The target is a bacterial YdhG-like domain-containing protein.

Target sequence: MATAKKAPVTSPTGASVEDFLAAVPDARRQADARTLCALMTEVTGEQPVMWGPSIVGFGSYHYRYASGHEGDAPRAAFSPRKPHLVVYLVGDFETRHATAVAKLGPHTAGKGCLYLKRLDGIDIGVLRELIERTYRVAKGIDKANSD

Starting binder sequence: GPDNFSDEELKELAKKAIASKDPEEGIREAARKVGSFKVYKRLVSALSKESGVDMRIIAYIIEGDPKNEKFAQ

Backbone model:
């Protein structure tokens, strides 16, 4: 394999976030992505950084597998995908923040992520709170696997 | 049914993924093998338990995979 790269693919890159956002072909998805990028910048106090080809991340979190393998991930992040925006949230957000999630507006919830077709109809204040809590958890305030 | 991975099957799938030479790619490969969103959510939990990293990290790795079409819907 002449092009084998050993490093994890979830490392920050030097790629331009502005170039990535400008390349989002659907104008409404692009506008929503720019709004979300600005929101996350404000909430986290971090500048946006490309992580891999399609994830816009804010801050960094070092993690270790039980086996000893290591990697880095953004503390908060989103990805504008073809069918929706993906927002990466703390894995138990549906349970811990059930009242907030019920007021959020149209969405689908996965494990550790939230899927939004549009920001129109979304309670931005609720979304801000979910992002803030996720960022705080990533800083190690929650001791689930830091000890 | 084929959509009903047992807990033991998911645990073994997670063990294989995490023990692989490249655990992040192993996680992506495991996620491509499950078809339903319900089973996917159980797999994320199994991968988190096996690896010792939070489900958010597992989801981040899987959701960032352009080859996994489940997350295009």
């Amino acid at each position: 394999m002449a092009t084998a790269k050993k490093a994890p693919v979830t490392s920050p890159t030097g790629a331009s976030v502005e170039d990535f956002l400008a390349a989002v072909p659907d104008a409404r998805r692009q506008a929503d992505a720019r709004t979300l990028c600005a929101l996350m910048t404000e909430v986290t106090g971090e500048q946006p950084v490309m992580w891999g080809p399609s994830i816009v991340g804010f801050g960094s979190y070092h993690y270790r597998y039980a086996s000893g393998h290591e990697g880095d991930a953004p503390r908060a992040a989103f990805s504008p995908r073809k069918p929706h925006l993906v927002v990466y949230l703390v894995g138990d957000f549906e349970t811990r923040h059930a009242t907030a999630v019920a007021k959020l507006g149209p969405h689908t919830a996965g494990k550790g992520c939230l899927y939004l077709k549009r920001l129109d109809g979304i309670d931005i204040g609720v979304l801000r709170e979910l992002i803030e809590r996720t960022y705080r958890v990533a800083k190690g305030i929650d001791k689930a696997n830091s000890d | 049914g084929p959509d009903n991975f047992s807990d033991e099957e998911l645990k073994e799938l997670a063990k294989k993924a995490i023990a692989s030479k490249d655990p992040e790619e192993g996680i992506r490969e495991a996620a491509r093998k499950v078809g339903s969103f319900k089973v996917y959510k159980r797999l994320v939990s199994a991968l988190s338990k096996e690896s010792g990293v939070d489900m958010r990290i597992i989801a981040y790795i899987i959701e960032g995979d352009p080859k996994n079409e489940k997350f295009a819907q």

All structures and changes in binding described here are computed predictions, and none has been checked by experiment.

## Trial 1: Glu50

E50K leaves predicted binding about the same, and the starting design remains the baseline. Binder Glu50, in helix 3, only grazes target Ala66, and lysine finds no lasting partner. The side chain probably lies too far from the target for its charge to matter.

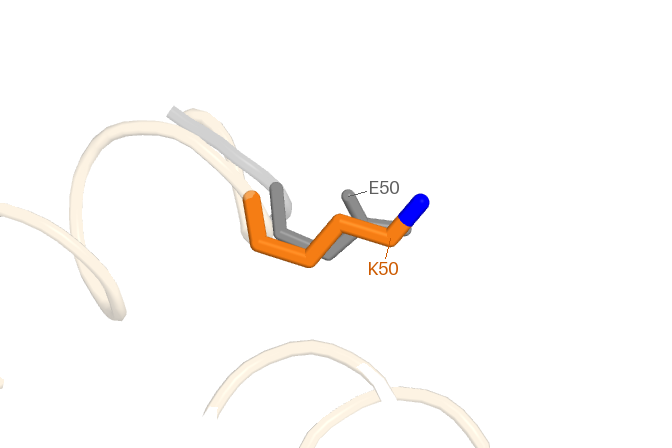
E50K, with the old side chain gray and the new one orange; target residues, blue in the close-ups, are too distant to be drawn here. Only one of the repeated predictions is pictured each time, with dashes for its possible hydrogen bonds; the text follows the consensus of the predictions, so the two can differ.

## Trial 2: Asp54

D54Y is predicted to bind more weakly and is set aside. Binder Asp54, in the loop before helix 4, lightly contacts target Gly91 and Asn145. The tyrosine variant cannot be placed reliably on the target, so its contacts offer no explanation.

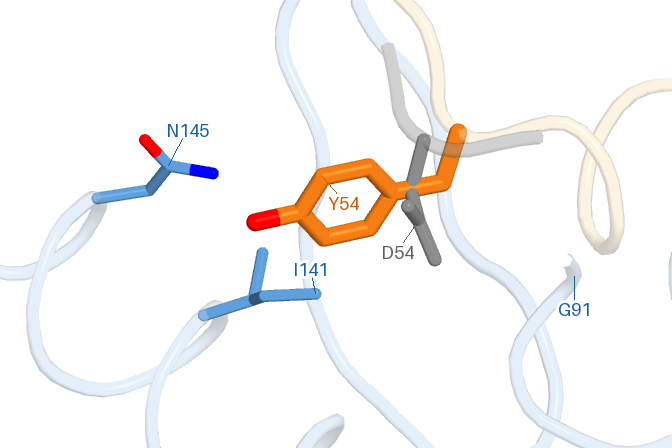
D54Y with target Gly91, Ile141 and Asn145.

## Trial 3: Ile18, Ile27 and Asp54

With I18K+I27V+D54E, predicted binding is essentially unchanged, and the baseline stands. Binder positions 18 and 27, in helices 1 and 2, give up their packing against target Tyr65, while the new Glu54 hydrogen-bonds to that tyrosine and to the backbone of target Gly91. The binder also shifts, and its Phe37 leaves target Ala109 and Gly110. The polar gains may offset the lost packing.

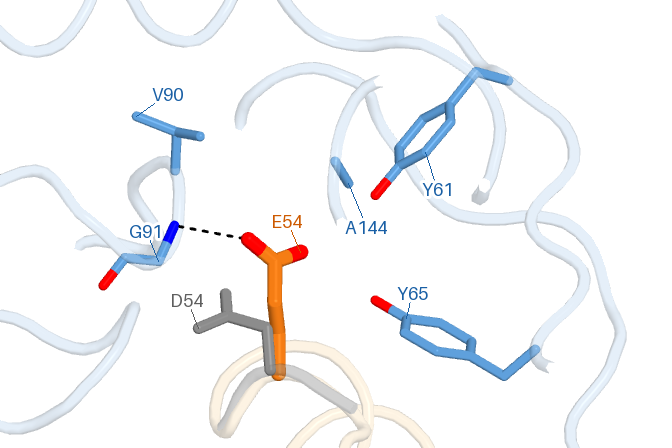
D54E, with the old binder laid onto the new pose, near target Tyr61, Tyr65, Val90 and Gly91.

## Trial 4: Tyr60

Y60M is predicted to bind more tightly and becomes the baseline. Binder Tyr60, in helix 4, lies against target Thr10, Ile55, Ala73 and Pro74. Methionine keeps Ile55 and Pro74 and adds target Tyr88. Nearby, binder Ile57 gains target Ala73 and binder Ala59 moves from target Gly112 to Tyr88. A flexible, nonpolar chain probably fits this hydrophobic patch better than a rigid ring, letting the helix settle closer to target Tyr88.

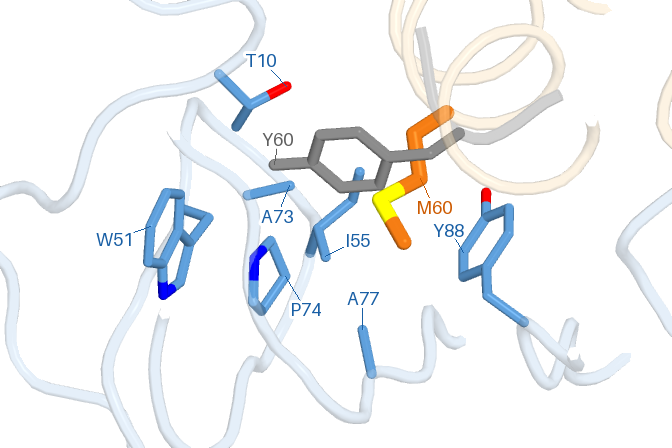
Y60M among target Thr10, Ile55, Ala73, Pro74 and Tyr88.

## Trial 5: Ile27, Ala59 and Met60

Predicted binding is far weaker with I27M+A59T+M60W, which is dropped. In the baseline, binder Ala59 and Met60 both rest on target Tyr88, and binder Ile27 skims target Tyr65. The variant has no dependable modelled position. Enlarging adjacent residues of helix 4 may crowd the surface around target Tyr88, but no single replacement can be blamed.

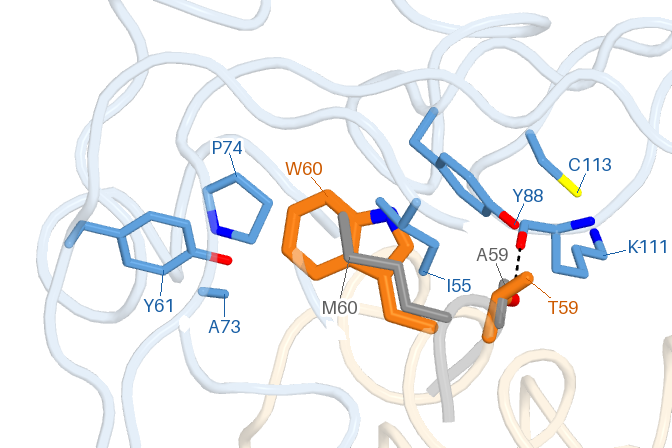
M60W and A59T with target Ile55, Pro74, Tyr88 and Lys111.

## Trial 6: Asp54

D54I weakens predicted binding and is not kept. Binder Asp54 sits at the fringe of target Tyr61 and Gly91, whereas isoleucine leans on target Tyr65. Binder Ser51 loses its own packing on that ring, and binder Phe37 and Lys41 lose target Thr108 and Gly110, although hydrogen bonds appear elsewhere. Together with D54Y and the tolerated combination containing D54E, this suggests that the loop suits an acidic side chain better than a bulky, hydrophobic one.

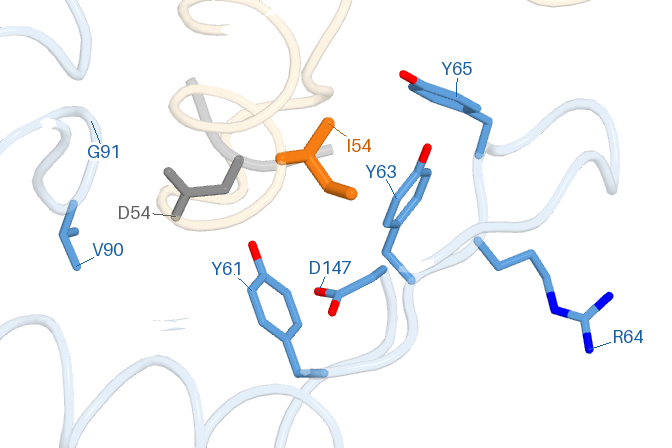
D54I with target Tyr61, Tyr63, Tyr65 and Gly91.

## Trial 7: Ile18, Glu24 and Val44

I18K+E24L+V44Y is predicted to bind much more weakly, so the baseline stays. Binder position 18 loses target Tyr65, and position 44, in helix 3, loses target Lys111. Binder position 24 makes only glancing contacts before and after. The backbone hydrogen bond between binder Ser51 and target Ala66 also disappears, as does the packing of binder Phe37 on target Thr108 and Tyr115. The losses along helix 3 suggest that tyrosine is too large at position 44, though that replacement is not tested alone.

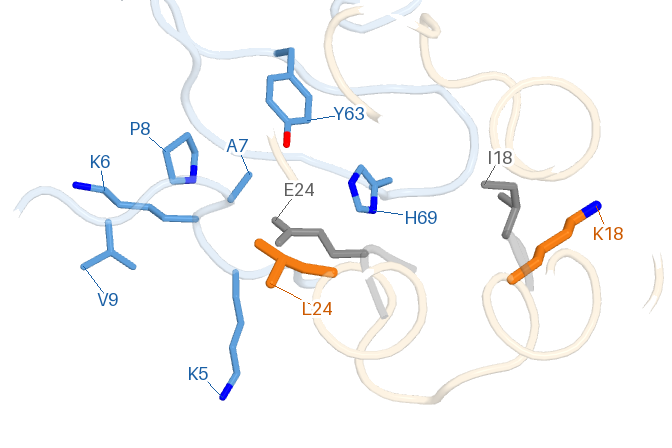
E24L and I18K with target Lys6, Ala7, Pro8, Tyr63 and His69.

## Trial 8: Val44, Ser51 and Met60

V44D+S51F+M60W gives far weaker predicted binding and is discarded. All three binder positions are engaged in the baseline: Val44 with target Lys111, Ser51 with target Tyr65 and Ala66, and Met60 with the hydrophobic patch. No reliable arrangement emerges for the variant. Trp60 recurs from trial 5, which makes its bulk a suspect, but the other replacements could be responsible.

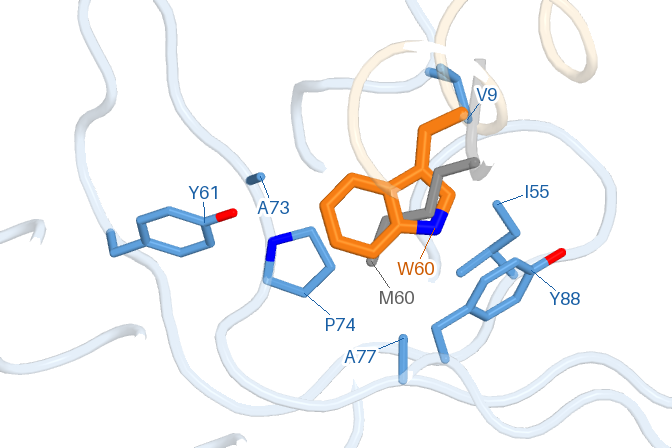
M60W among target Ile55, Tyr61, Pro74 and Tyr88.

## Trial 9: Ser51

With S51D, the binder is predicted to bind more weakly, so serine stays. At the end of helix 3, aspartate preserves the packing on target Tyr65 and the backbone pairing with target Ala66, and it adds hydrogen bonds to target Ala66 and Ser67. However, binder Val53 loses target Tyr63 and binder Phe37 loses target Thr108. The extra bonds may not repay the lost packing and the cost of partly removing a charge from water.

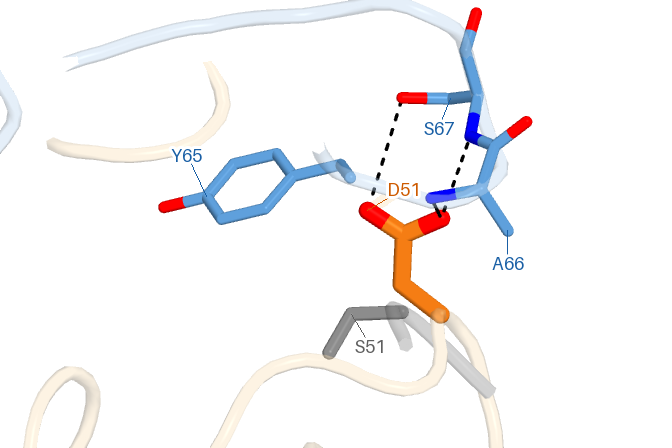
S51D beside target Tyr65, Ala66 and Ser67.

## Trial 10: Glu24, Met55 and Gln73

E24R+M55R+Q73K makes little difference to predicted binding and is not carried forward. Binder position 24 remains marginal. Binder Arg55, in helix 4, keeps methionine's contacts with target Gly91 and Lys111 and hydrogen-bonds to the Gly91 backbone, but it brings a positive charge close to that lysine. The binder's terminal Lys73 pairs backbones with target Lys82. The new bonds and the repulsion may roughly cancel.

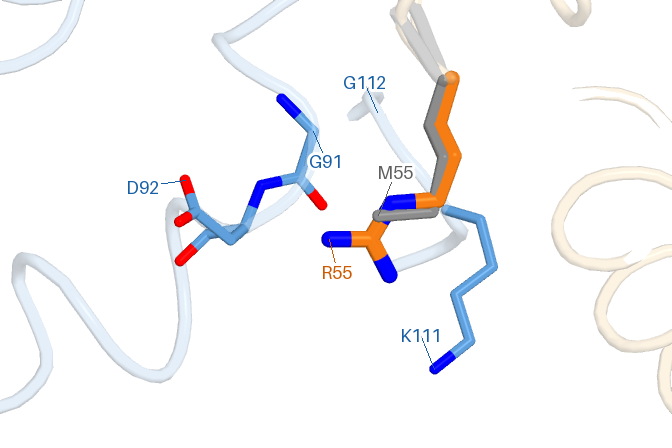
M55R with target Gly91, Asp92, Lys111 and Gly112.

## Trial 11: Val53, Met55 and Ala59

For V53Y+M55Q+A59K, predicted binding is much weaker, and the baseline holds. Binder Val53 ordinarily nestles against target Tyr63 and Tyr65, binder Met55 against target Gly91 and Lys111, and binder Ala59 against target Tyr88. The variant's placement is too uncertain to read contacts from. Adding bulk, polarity and charge at these nonpolar positions plausibly spoils the fit, but the effects cannot be separated.

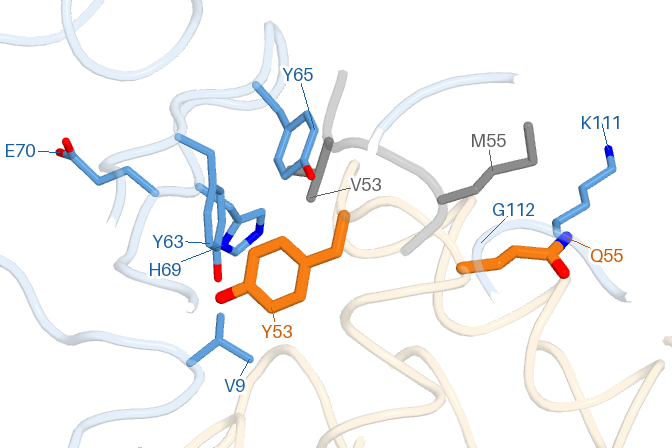
V53Y and M55Q with target Tyr63, Tyr65, Lys111 and Gly112.

## Trial 12: Lys21

K21M is predicted to bind about as tightly as the baseline and is not adopted. Binder Lys21 lies in a loop without a persistent target contact. Methionine there hydrogen-bonds to target His69, but through its backbone, so the side chain itself seems to matter little.

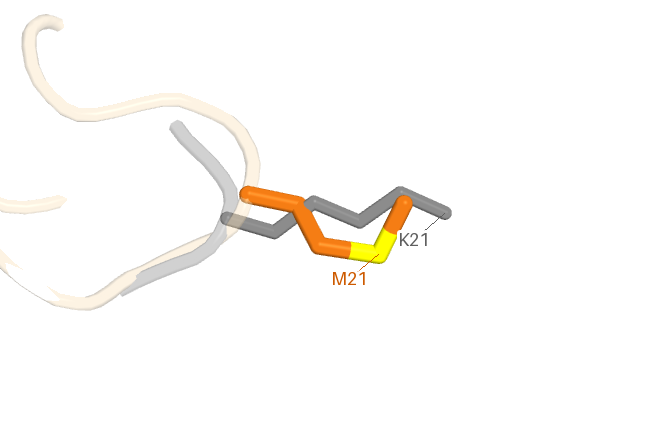
K21M, with no target residue near enough to be drawn.

## Trial 13: Glu63

Predicted binding is weaker with E63R, and glutamate is retained. Binder Glu63, in helix 4, lies against target Tyr115 and hydrogen-bonds to it, while its backbone bonds to target Arg81. With arginine the binder sits differently: the side chain bonds to the backbone of target Lys111, and only a backbone bond to Tyr115 is made. A site flanked by target Arg81 and Lys111 probably disfavors another positive charge.

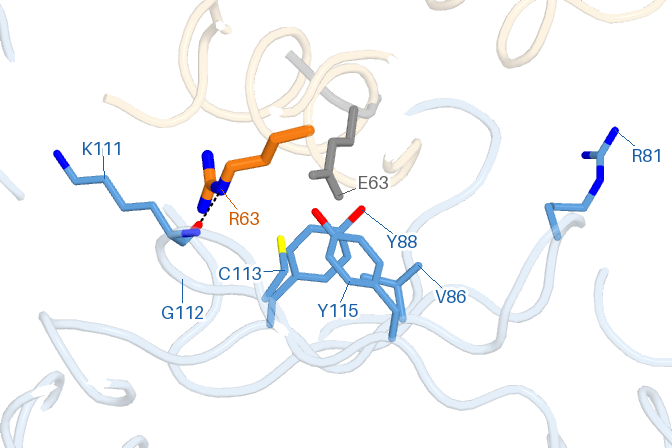
E63R among target Arg81, Tyr88, Lys111 and Tyr115.

## Trial 14: Glu63

E63K is also predicted to bind more weakly and is left behind. The binder again adopts a different pose. Its Lys63 makes the same hydrogen bonds as arginine and touches target Cys113, but the link to target Arg81 is gone. The agreement between the two basic residues suggests that glutamate's charge, or its ability to accept a hydrogen bond from target Tyr115, matters here.

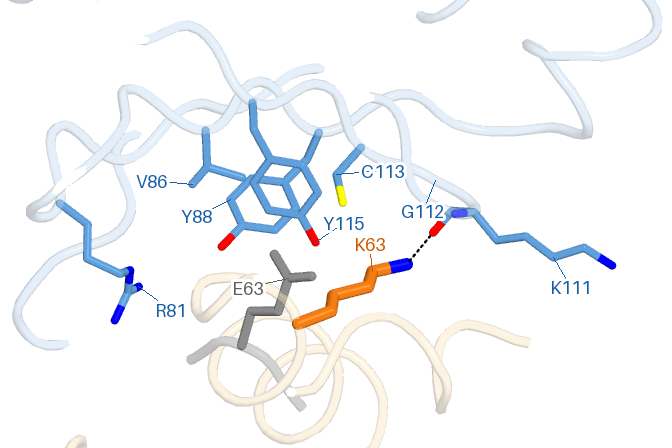
E63K among target Arg81, Lys111, Cys113 and Tyr115.

## Trial 15: Arg56

R56S strengthens predicted binding and joins Y60M in the baseline. Binder Arg56, in helix 4, hydrogen-bonds to target Tyr61 and spreads across target Tyr61, Tyr88, Leu89, Gly112 and Thr134. Serine keeps only Gly112, while binder Asp54 gains target Val90 and binder Met55 loses target Gly91. The contacts alone do not explain the improvement. Confining a long, charged side chain here may cost more than its interactions return.

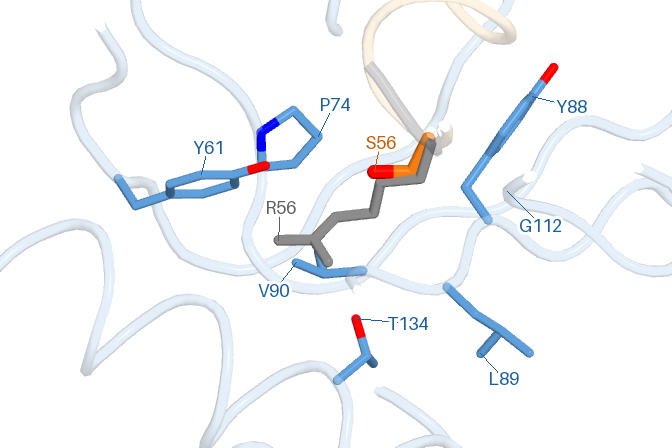
R56S with target Tyr61, Tyr88, Leu89, Val90, Gly112 and Thr134.

## Trial 16: Met60

The M60V variant is predicted to bind more weakly, so methionine remains. Valine still meets target Ile55 and Tyr88 but falls short of Pro74. Since the original tyrosine contacts Pro74 but not Tyr88, methionine's advantage may lie in having the length and flexibility to span the whole patch.

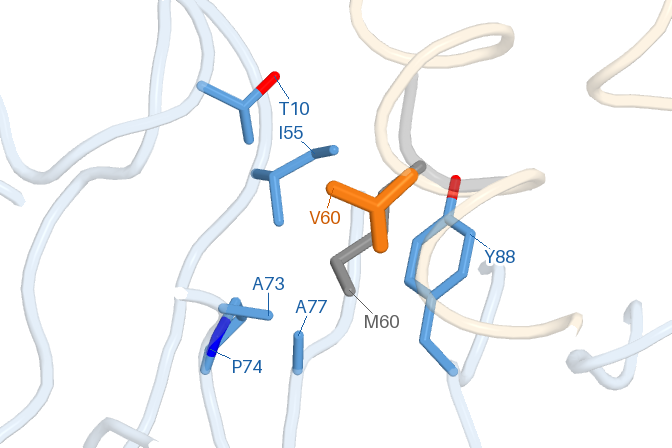
M60V with target Ile55, Pro74 and Tyr88.

## Trial 17: Asp22, Ile57 and Gly64

D22L+I57V+G64N is predicted to bind more tightly, and all three replacements enter the baseline. Binder position 22, in a loop, loses its salt bridge to target Lys6. Binder Val57 keeps target Tyr63 but gives up Tyr61 and Ala73. At the end of helix 4, where binder Gly64 hardly reaches the target, asparagine lies against target Pro53 and Ile55 and hydrogen-bonds to the backbone and side chain of target Ser54. Binder Glu24 also gains packing on target Pro8. Asn64 is a plausible source of the gain, but no variant isolates it.

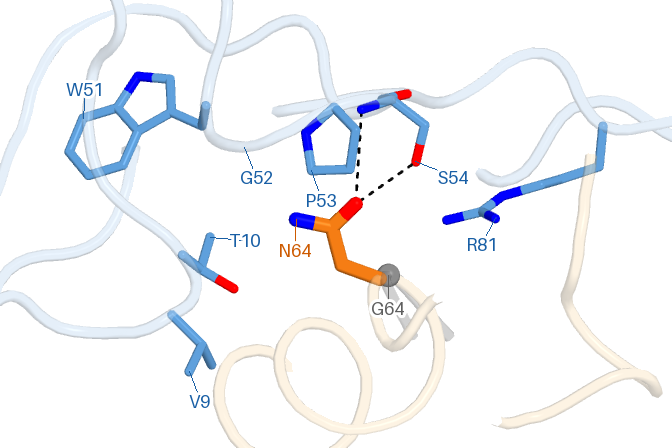
G64N with target Trp51, Gly52, Pro53, Ser54 and Arg81.

## The resulting design

The best design of the series carries D22L+R56S+I57V+Y60M+G64N. It is predicted to bind far more tightly than the start, and its interface is modelled with confidence.

Final binder sequence: GPDNFSDEELKELAKKAIASKLPEEGIREAARKVGSFKVYKRLVSALSKESGVDMSVIAMIIENDPKNEKFAQ

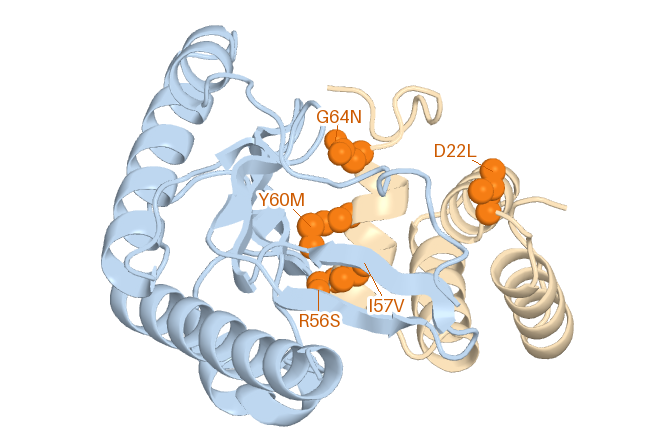
The final complex, with the target pale blue, the binder pale orange and the side chains that differ from the start as orange spheres.

## What this target wants from a binder

The predictions favor an interface centered on binder helix 4. Position 60 does best with a flexible, nonpolar side chain, methionine among those tried, spanning target Ile55, Pro74 and Tyr88. At binder position 56, beside target Gly112, small serine is preferred to arginine. Binder position 63 favors glutamate, which in the final model hydrogen-bonds to target Tyr88 and Tyr115. Binder Ala59 against target Tyr88 and Asn64 bonding to target Ser54 are also worth keeping, although the evidence for both comes from combined replacements.

Around that helix, the favored designs hold target Tyr63 and Tyr65 with modestly sized binder residues such as Pro23, Ile27, Ser51, Val53 and Val57, and they preserve the backbone bond from Ser51 to target Ala66. Binder Phe37, Lys41, Val44 and Met55 provide packing along the target loop from Thr108 to Lys111. Binder positions 21 and 50 appear tolerant, on the evidence of one replacement each.

In the binder, the predictions argue against a positive charge at 63, tyrosine or isoleucine at 54, aspartate at 51 and valine at 60. With less certainty, they also disfavor tryptophan at 60 and bulkier or charged residues at 44, 53 and 59. More contacts do not guarantee stronger predicted binding, so a new hydrogen bond should be weighed against the packing it disturbs and the charge it buries.